The target is ribonuclease VapC22, a bacterial protein.

Target sequence: MKLLLDTHTLLWLVEGDAKLTERAADVVADSEAELFLSPASCWELGIKVGLGKIQLQEPLVDYLHDAVRLYELTVLPIGFAHVARVATLPHHHKDPFDRLLVAQALENGLTLLSGDKQLDAYGVARIW

Starting nanobody, numbered sequentially along the chain: QVQLVESGGGLVQAGGSLRLSCAASGFYFSLPIMAWFRRAPGKEREFVAAIIVLVGKTYYADSVKGRFTISRDHAKNTVSLQMNSLRPEDTAVYYCAAMERLSSRYYRPEVYDYWGQGTRVTVSA

Computed backbone of the complex, before any changes:
């Protein structure tokens, strides 16, 4: 299963947080799972760290390198097709990071690993 | 409160095998990394093996690679160390350790937040 993480899911995987549901943990643990990370989620995390809304115990670069290396995340580049897809999405909400993740998931046939039920309105596959 | 309890230590002849087990309790979500360290008499703790609990990726010290296997039982939050082809120099107290937070420095004892009391392994010639 090809899974695209949102920003909160990344944080919960690194921190071992109890908010990661048993179902989400089970799909991540499947040996056939492929885990993807968007630069959009990395950028969103960087903004939140810079604003003081999230405090990391190490530099952001080290945090991201540890997560990518240890969970074997594939960083999925943002391409023109993703950007074009965002322009045609219905306006169910304003979050540009979520909208780009939805576009990447739809274009690449990925399932979102996200607790945000509001993303279902876009018709994207989602597990939580 | 997180607690780690080791079991399975004992006396074994060189060339033999033992299986150690570490049960974790007192936490809601699986710890990101669990590991085994060992301490021979008069020596410092040394890294043996680590596992990323959720995805099962494993790491080994060179001295045990090919002989020892770390594994997990995800449902029981239990980590095991299968030790084959044991040598007298494997004699030590073996400690289970866990970290709250993912770190690529898993071979360093300083990054681990929780430690078991240890289980003794003695390998006779």

All structures and outcomes here come from a computer model's assessment of the interface, and none has been measured.

The first step changes the binder's CDR3 with S104->V, and is predicted to weaken binding. The serine hydroxyl forms a hydrogen bond to D66, on a target helix. Valine has no hydroxyl and brings a branched, nonpolar group toward that carboxylate. The model cannot place the variant reliably, so the missing bond is a likely explanation rather than a demonstrated one. The starting design remains the reference, the best design so far against which each change is judged.

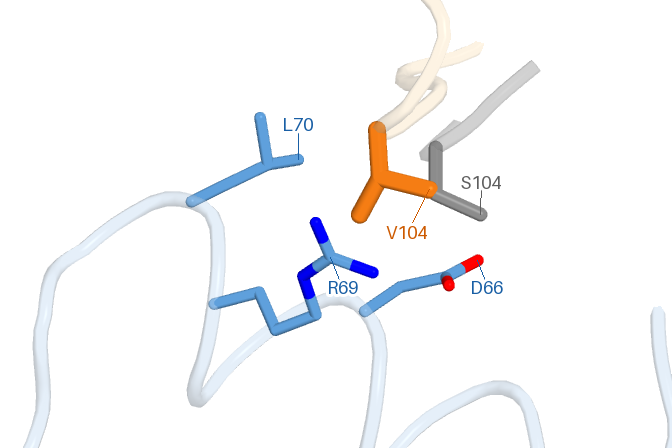
S104->V is shown with the old side chain in gray, the new one in orange, and target residues D66, R69 and L70 in blue. The close-ups each come from a single predicted structure, whose polar contacts are dashed; the text counts only contacts that most of the models share.

With I52->Y in CDR2, the nanobody scores far below the reference. I52 rests against the target's helical residues L70 and Y71, a good hydrophobic match for an aliphatic side chain. No dependable pose emerges with tyrosine. Its long, rigid ring may not fit the space that isoleucine fills, and I52 stays.

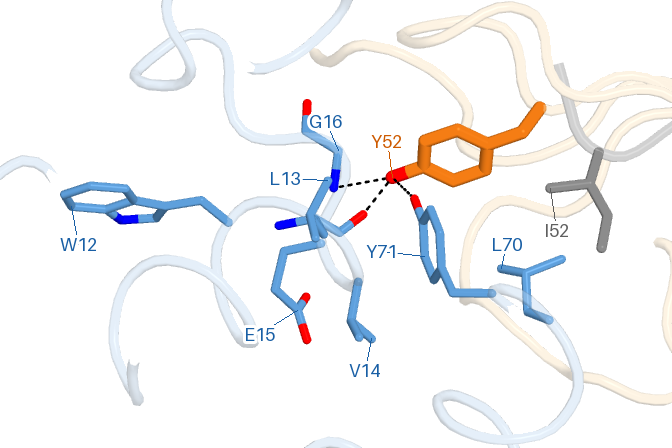
I52->Y is shown with target residues W12 to G16, L70 and Y71.

The change L102->A in CDR3 is predicted to be neutral. L102 lies against target V14, L70 and Y71, and its backbone hydrogen-bonds to the backbone of V14. Alanine only grazes V14 and L70, and the binder's V55 also loses contact with target Y71. The contacts do not explain why these losses cost so little, but the full leucine side chain seems dispensable in this background. With no gain, the reference keeps L102.

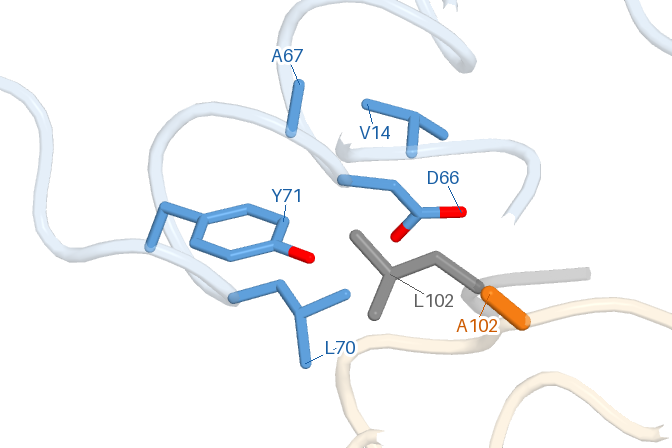
L102->A appears beside target residues V14, D66, A67, L70 and Y71.

Returning to binder position 104, S104->R makes the design much less likely to bind, by the model. Arginine could in principle replace the serine's hydrogen bond to target D66 with a salt bridge, but the variant has no convincing placement. Together with the valine result, this suggests that the site needs a side chain that is both small and polar. The change is dropped.

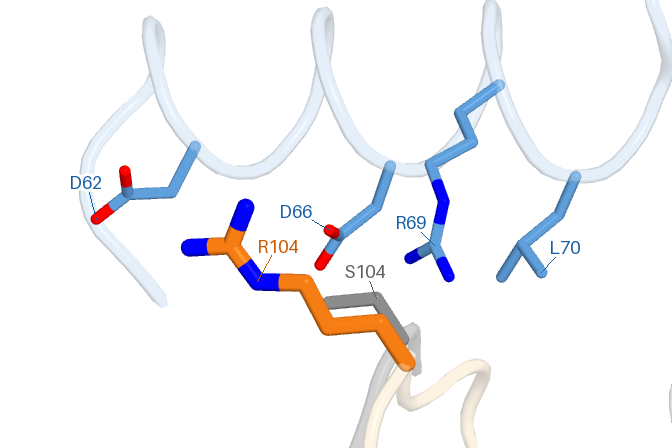
S104->R is drawn with target residues D62, D66, R69 and L70.

In CDR1, F29->I comes out level with the reference in the prediction. The phenylalanine only brushes target G16, D17, A18 and A25, and isoleucine makes no lasting contact at all. A large hydrophobic residue near the target need not contribute much if it never settles against the surface. F29 is retained.

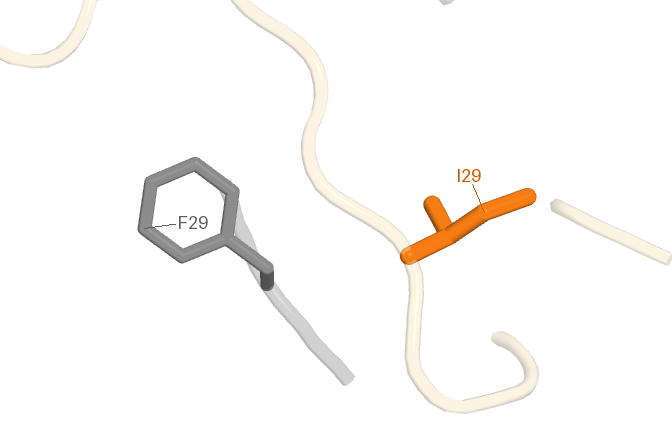
F29->I is shown with the old binder laid onto the new pose and no target residue near enough to draw.

The next step, S103->P in CDR3, is predicted to be deleterious. S103 makes only glancing contact with target D66 and L70, and the proline variant cannot be positioned with confidence. Proline restricts the backbone and removes its amide hydrogen, so it may disturb the loop that presents the neighboring S104. It is not carried forward.

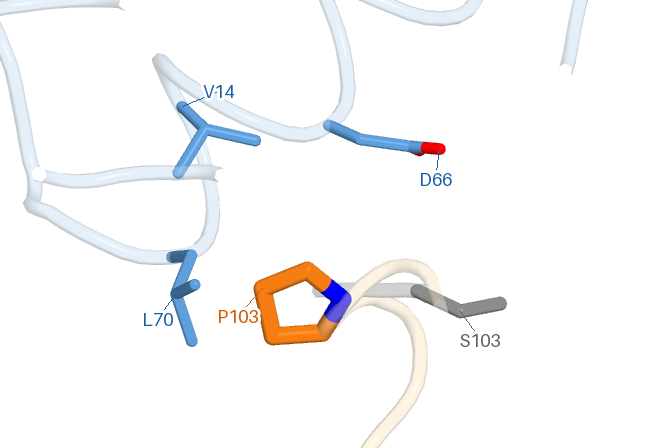
S103->P is shown near target residues V14, D66 and L70.

Further along CDR3, Y106->S scores below the reference. The tyrosine just reaches target R69, and with serine the model finds no reliable arrangement of the complex. So light a contact hardly accounts for the result. The ring may help to hold CDR3 in shape, and the reference keeps it.

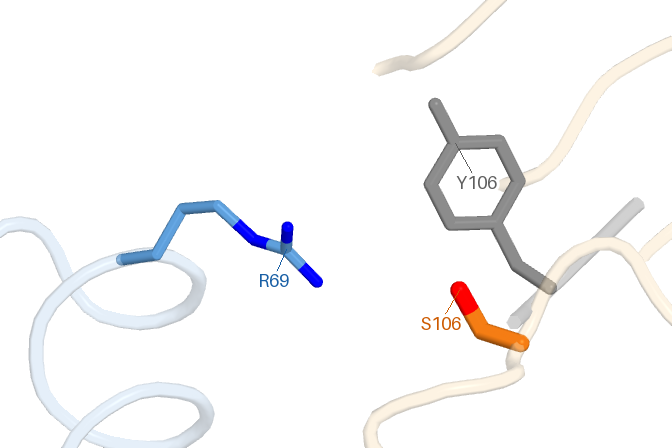
Y106->S appears with target residue R69.

The CDR1 change P32->K is predicted to strengthen binding. Proline sits against G16 in a target loop, whereas lysine only skims E15 and G16. Elsewhere, the binder's S104 gains a backbone hydrogen bond to target D66, while its V55 loses contact with target Y71. A positive charge may suit the neighborhood of E15, although no salt bridge appears, and removing proline may let the binder settle differently. The K32 variant becomes the reference.

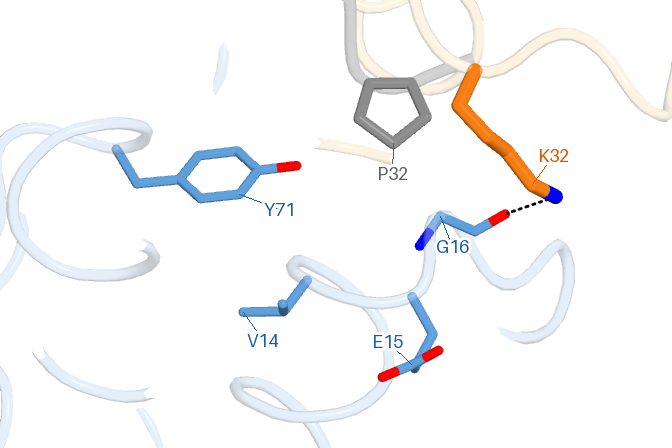
P32->K is drawn with target residues V14, E15, G16 and Y71.

On that background, S103->T in CDR3 comes out ahead in the prediction. Threonine touches target D66 and L70 as lightly as serine does, so the contacts offer no explanation. It keeps the hydroxyl and the backbone amide hydrogen that proline lacks, and its branch may steady a useful loop conformation. The reference now carries K32 and T103.

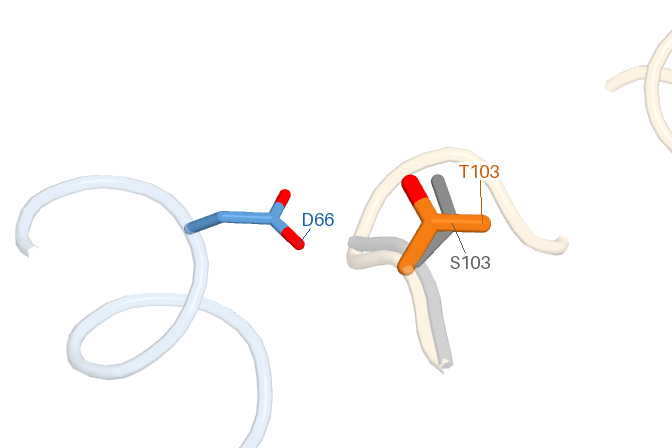
S103->T is shown beside target residue D66.

Adding I33->M in CDR1 makes the nanobody more likely to bind, by the model. Isoleucine has no persistent contact with the target, while the longer, more flexible methionine just reaches L70. The binder's V55 gains packing against target V28 and A29, and its L102 loses packing against target V14. The benefit may therefore come from a small adjustment across the interface more than from methionine's own contact. M33 joins K32 and T103 in the reference.

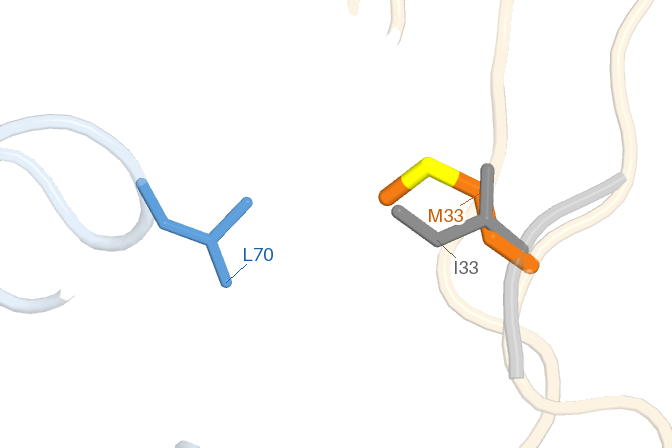
I33->M appears with target residue L70.

In CDR2, L54->R is predicted to weaken binding greatly. In the current reference, L54 lies along the target loop at G16, D17, A18 and L20. With arginine the nanobody takes a different pose, in which the new residue meets target A29 and L35 and hydrogen-bonds to the backbone of Y71. A long, charged side chain seems unable to take over leucine's fit against the loop, even with acidic D17 there. L54 stays.

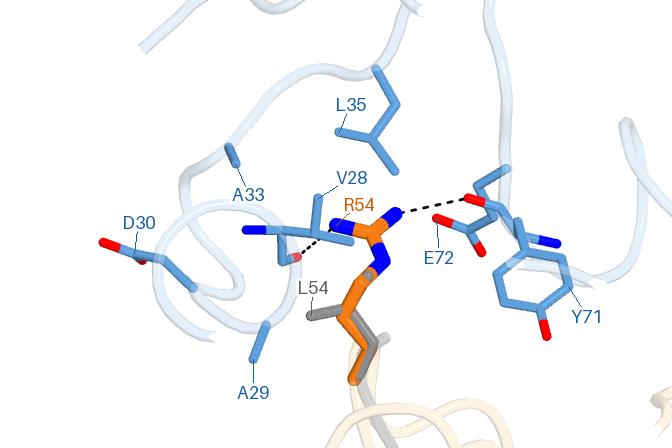
L54->R is shown with the old binder laid onto the new pose, near target residues including V28, A29, L35 and Y71.

At the adjacent binder position, V55->L falls far behind in the prediction. Valine nestles against A25, V28 and A29 on a target helix. Leucine keeps A25 but otherwise reaches toward target L13 and Y71, and the binder's L54 loses its contact with target L20. Both side chains are hydrophobic, so shape is the probable cause: the longer one may fit the helix poorly and unsettle its neighbor. The reference retains V55.

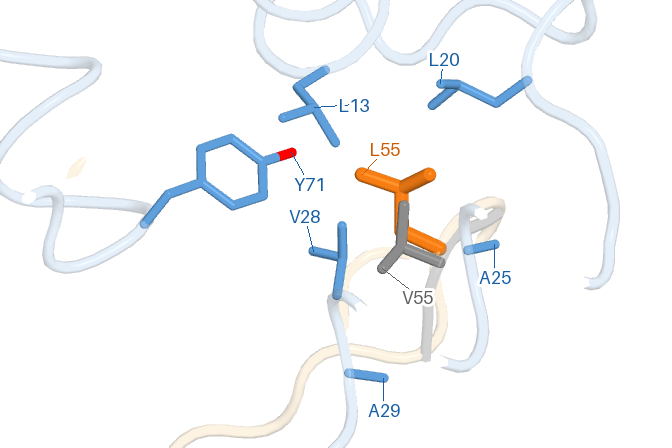
V55->L is drawn among target residues L13, L20, A25, V28, A29 and Y71.

The CDR3 change S104->N is predicted to be strongly deleterious. By now S104 fits against target D66, R69 and L70, hydrogen-bonds to D66 and R69, and also makes a backbone hydrogen bond to D66. Asparagine keeps the packing but none of those bonds. A new hydrogen bond from binder K32 to the backbone of target E15 and a salt bridge from binder R105 to target D66 do not compensate. Polarity alone appears insufficient, and the short reach of the serine hydroxyl probably matters. S104 is kept.

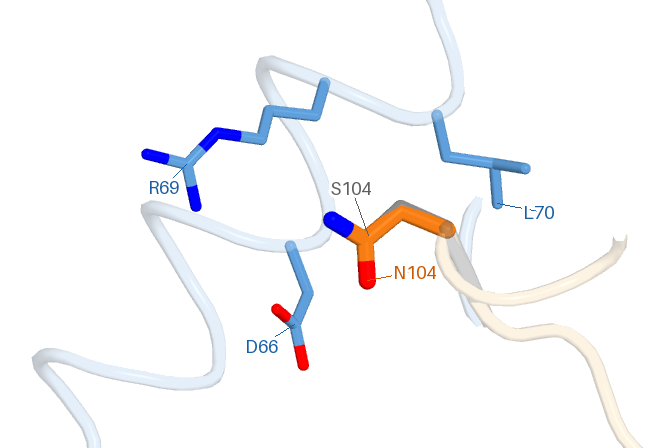
S104->N is shown with target residues D66, R69 and L70.

With L102->H in CDR3, the design is less likely to bind, by the model. In this reference, leucine packs only against target L70. Histidine keeps that contact, adds target V14, and hydrogen-bonds to the backbones of L13 and V14, while binder L54 loses its packing on target L20. The new bonds may not repay the cost of taking a polar ring out of water and disturbing CDR2. The reference is unchanged.

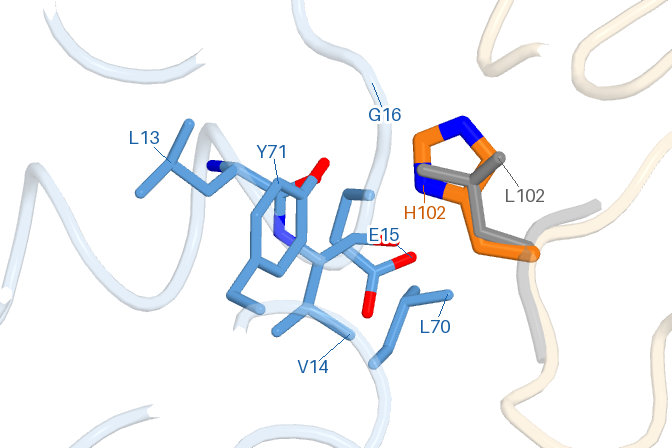
L102->H appears with target residues L13 to G16, L70 and Y71.

At the same position, L102->K scores far below the reference. Lysine also lies against target L70, and adds hydrogen bonds to Y71 and the backbone of L13. However, binder K32 loses the hydrogen bond it now makes to the backbone of target G16, and binder L54 loses contact with target A18 and L20. Since alanine is tolerated in the starting background, the likely trouble is a bulky polar or charged group in a largely hydrophobic site, more than the absence of leucine. L102 remains.

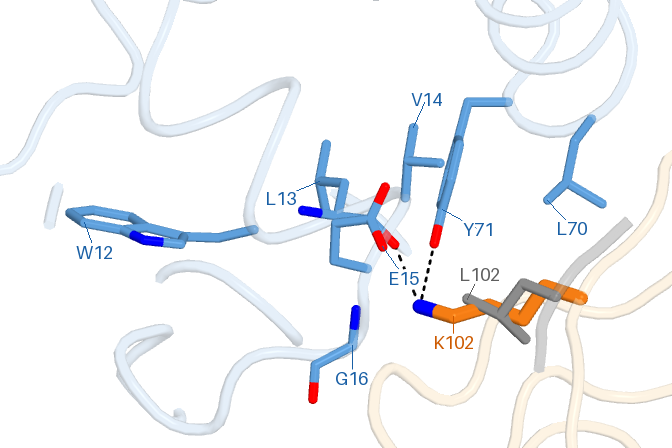
L102->K is drawn with target residues W12 to G16, L70 and Y71.

Next door in CDR3, T103->Y is predicted to weaken binding. Both residues make only marginal contact with target D66 and L70. The difference shows up at binder S104, which loses its backbone hydrogen bond to D66 and its packing against L70. As the proline result also suggests, position 103 seems to act by positioning its neighbor. Threonine is retained.

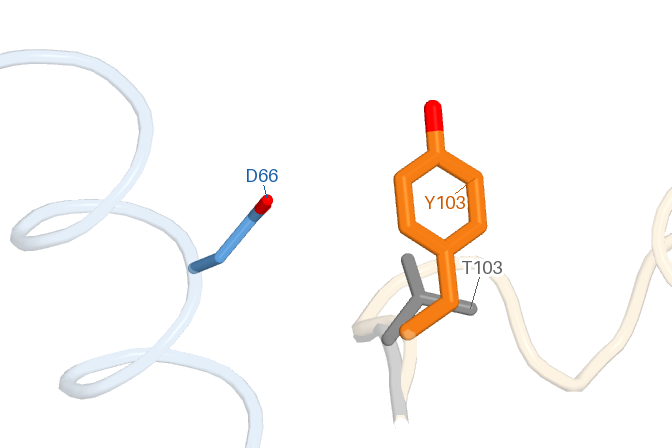
T103->Y is shown beside target residue D66.

In CDR2, Y59->S comes out behind in the prediction. Tyrosine both leans on target L70 and hydrogen-bonds to its backbone, while serine makes no consistent contact with the target. Serine also has a hydroxyl, but presumably cannot deliver it across the distance that the ring spans. Y59 stays.

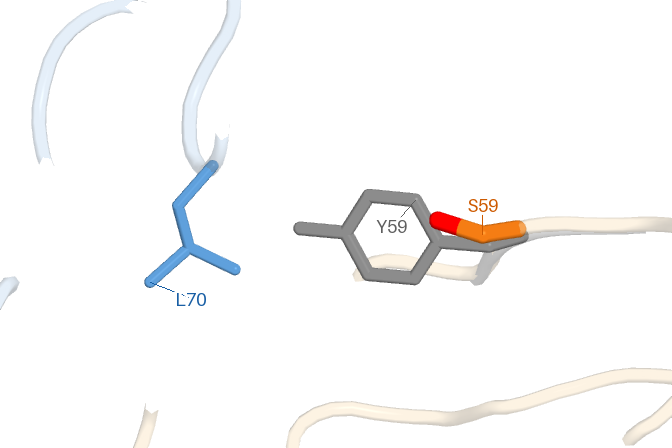
Y59->S appears with target residue L70.

The best design of the series combines P32->K, I33->M and S103->T, and is predicted to be far more likely to bind than the starting nanobody.

Final sequence: QVQLVESGGGLVQAGGSLRLSCAASGFYFSLKMMAWFRRAPGKEREFVAAIIVLVGKTYYADSVKGRFTISRDHAKNTVSLQMNSLRPEDTAVYYCAAMERLTSRYYRPEVYDYWGQGTRVTVSA

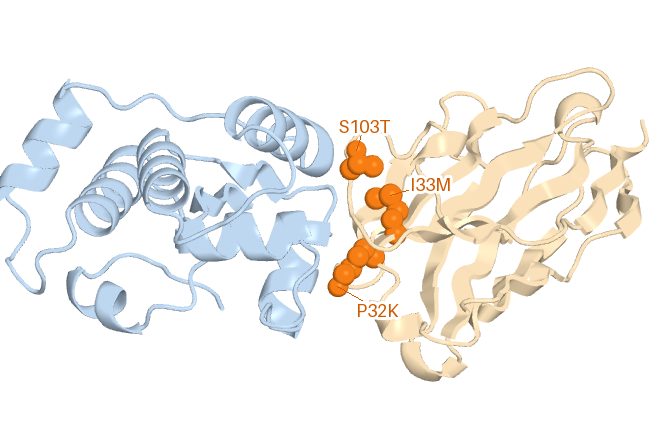
The whole final complex is shown with the target in pale blue, the binder in pale orange, and the side chains from P32->K, I33->M and S103->T as orange spheres.

Against VapC22, the predictions favor closely fitted hydrophobic contacts combined with well-placed hydrogen bonds. In the confidently modelled final complex, CDR2 supplies much of the packing: I52 on target L70 and Y71, L54 on the target loop at G16, D17, A18 and L20, and V55 on the target helix at A25, V28 and A29. Aliphatic side chains of these sizes are preferred to the larger replacements tried. Binder Y59 offers a ring and a hydroxyl to target L70. Binder K57 rests on target Y71 and forms a salt bridge with E72, although no step tests its importance.

In CDR3, the model favors serine at 104 to engage target D66 and R69, threonine beside it at 103, and a nonpolar residue at 102 facing target L70. In CDR1 it favors lysine at 32, which ends up hydrogen-bonded to the backbone of target G16, and methionine at 33.

The predictions argue against extra bulk at binder positions 52 and 55, arginine at 54, histidine or lysine at 102, proline or tyrosine at 103, and valine, arginine or asparagine at 104. They also disfavor trimming Y59 or Y106 to serine. Across this series, they favor preserving the fit of L54, V55 and S104 over adding polar contacts that disturb it.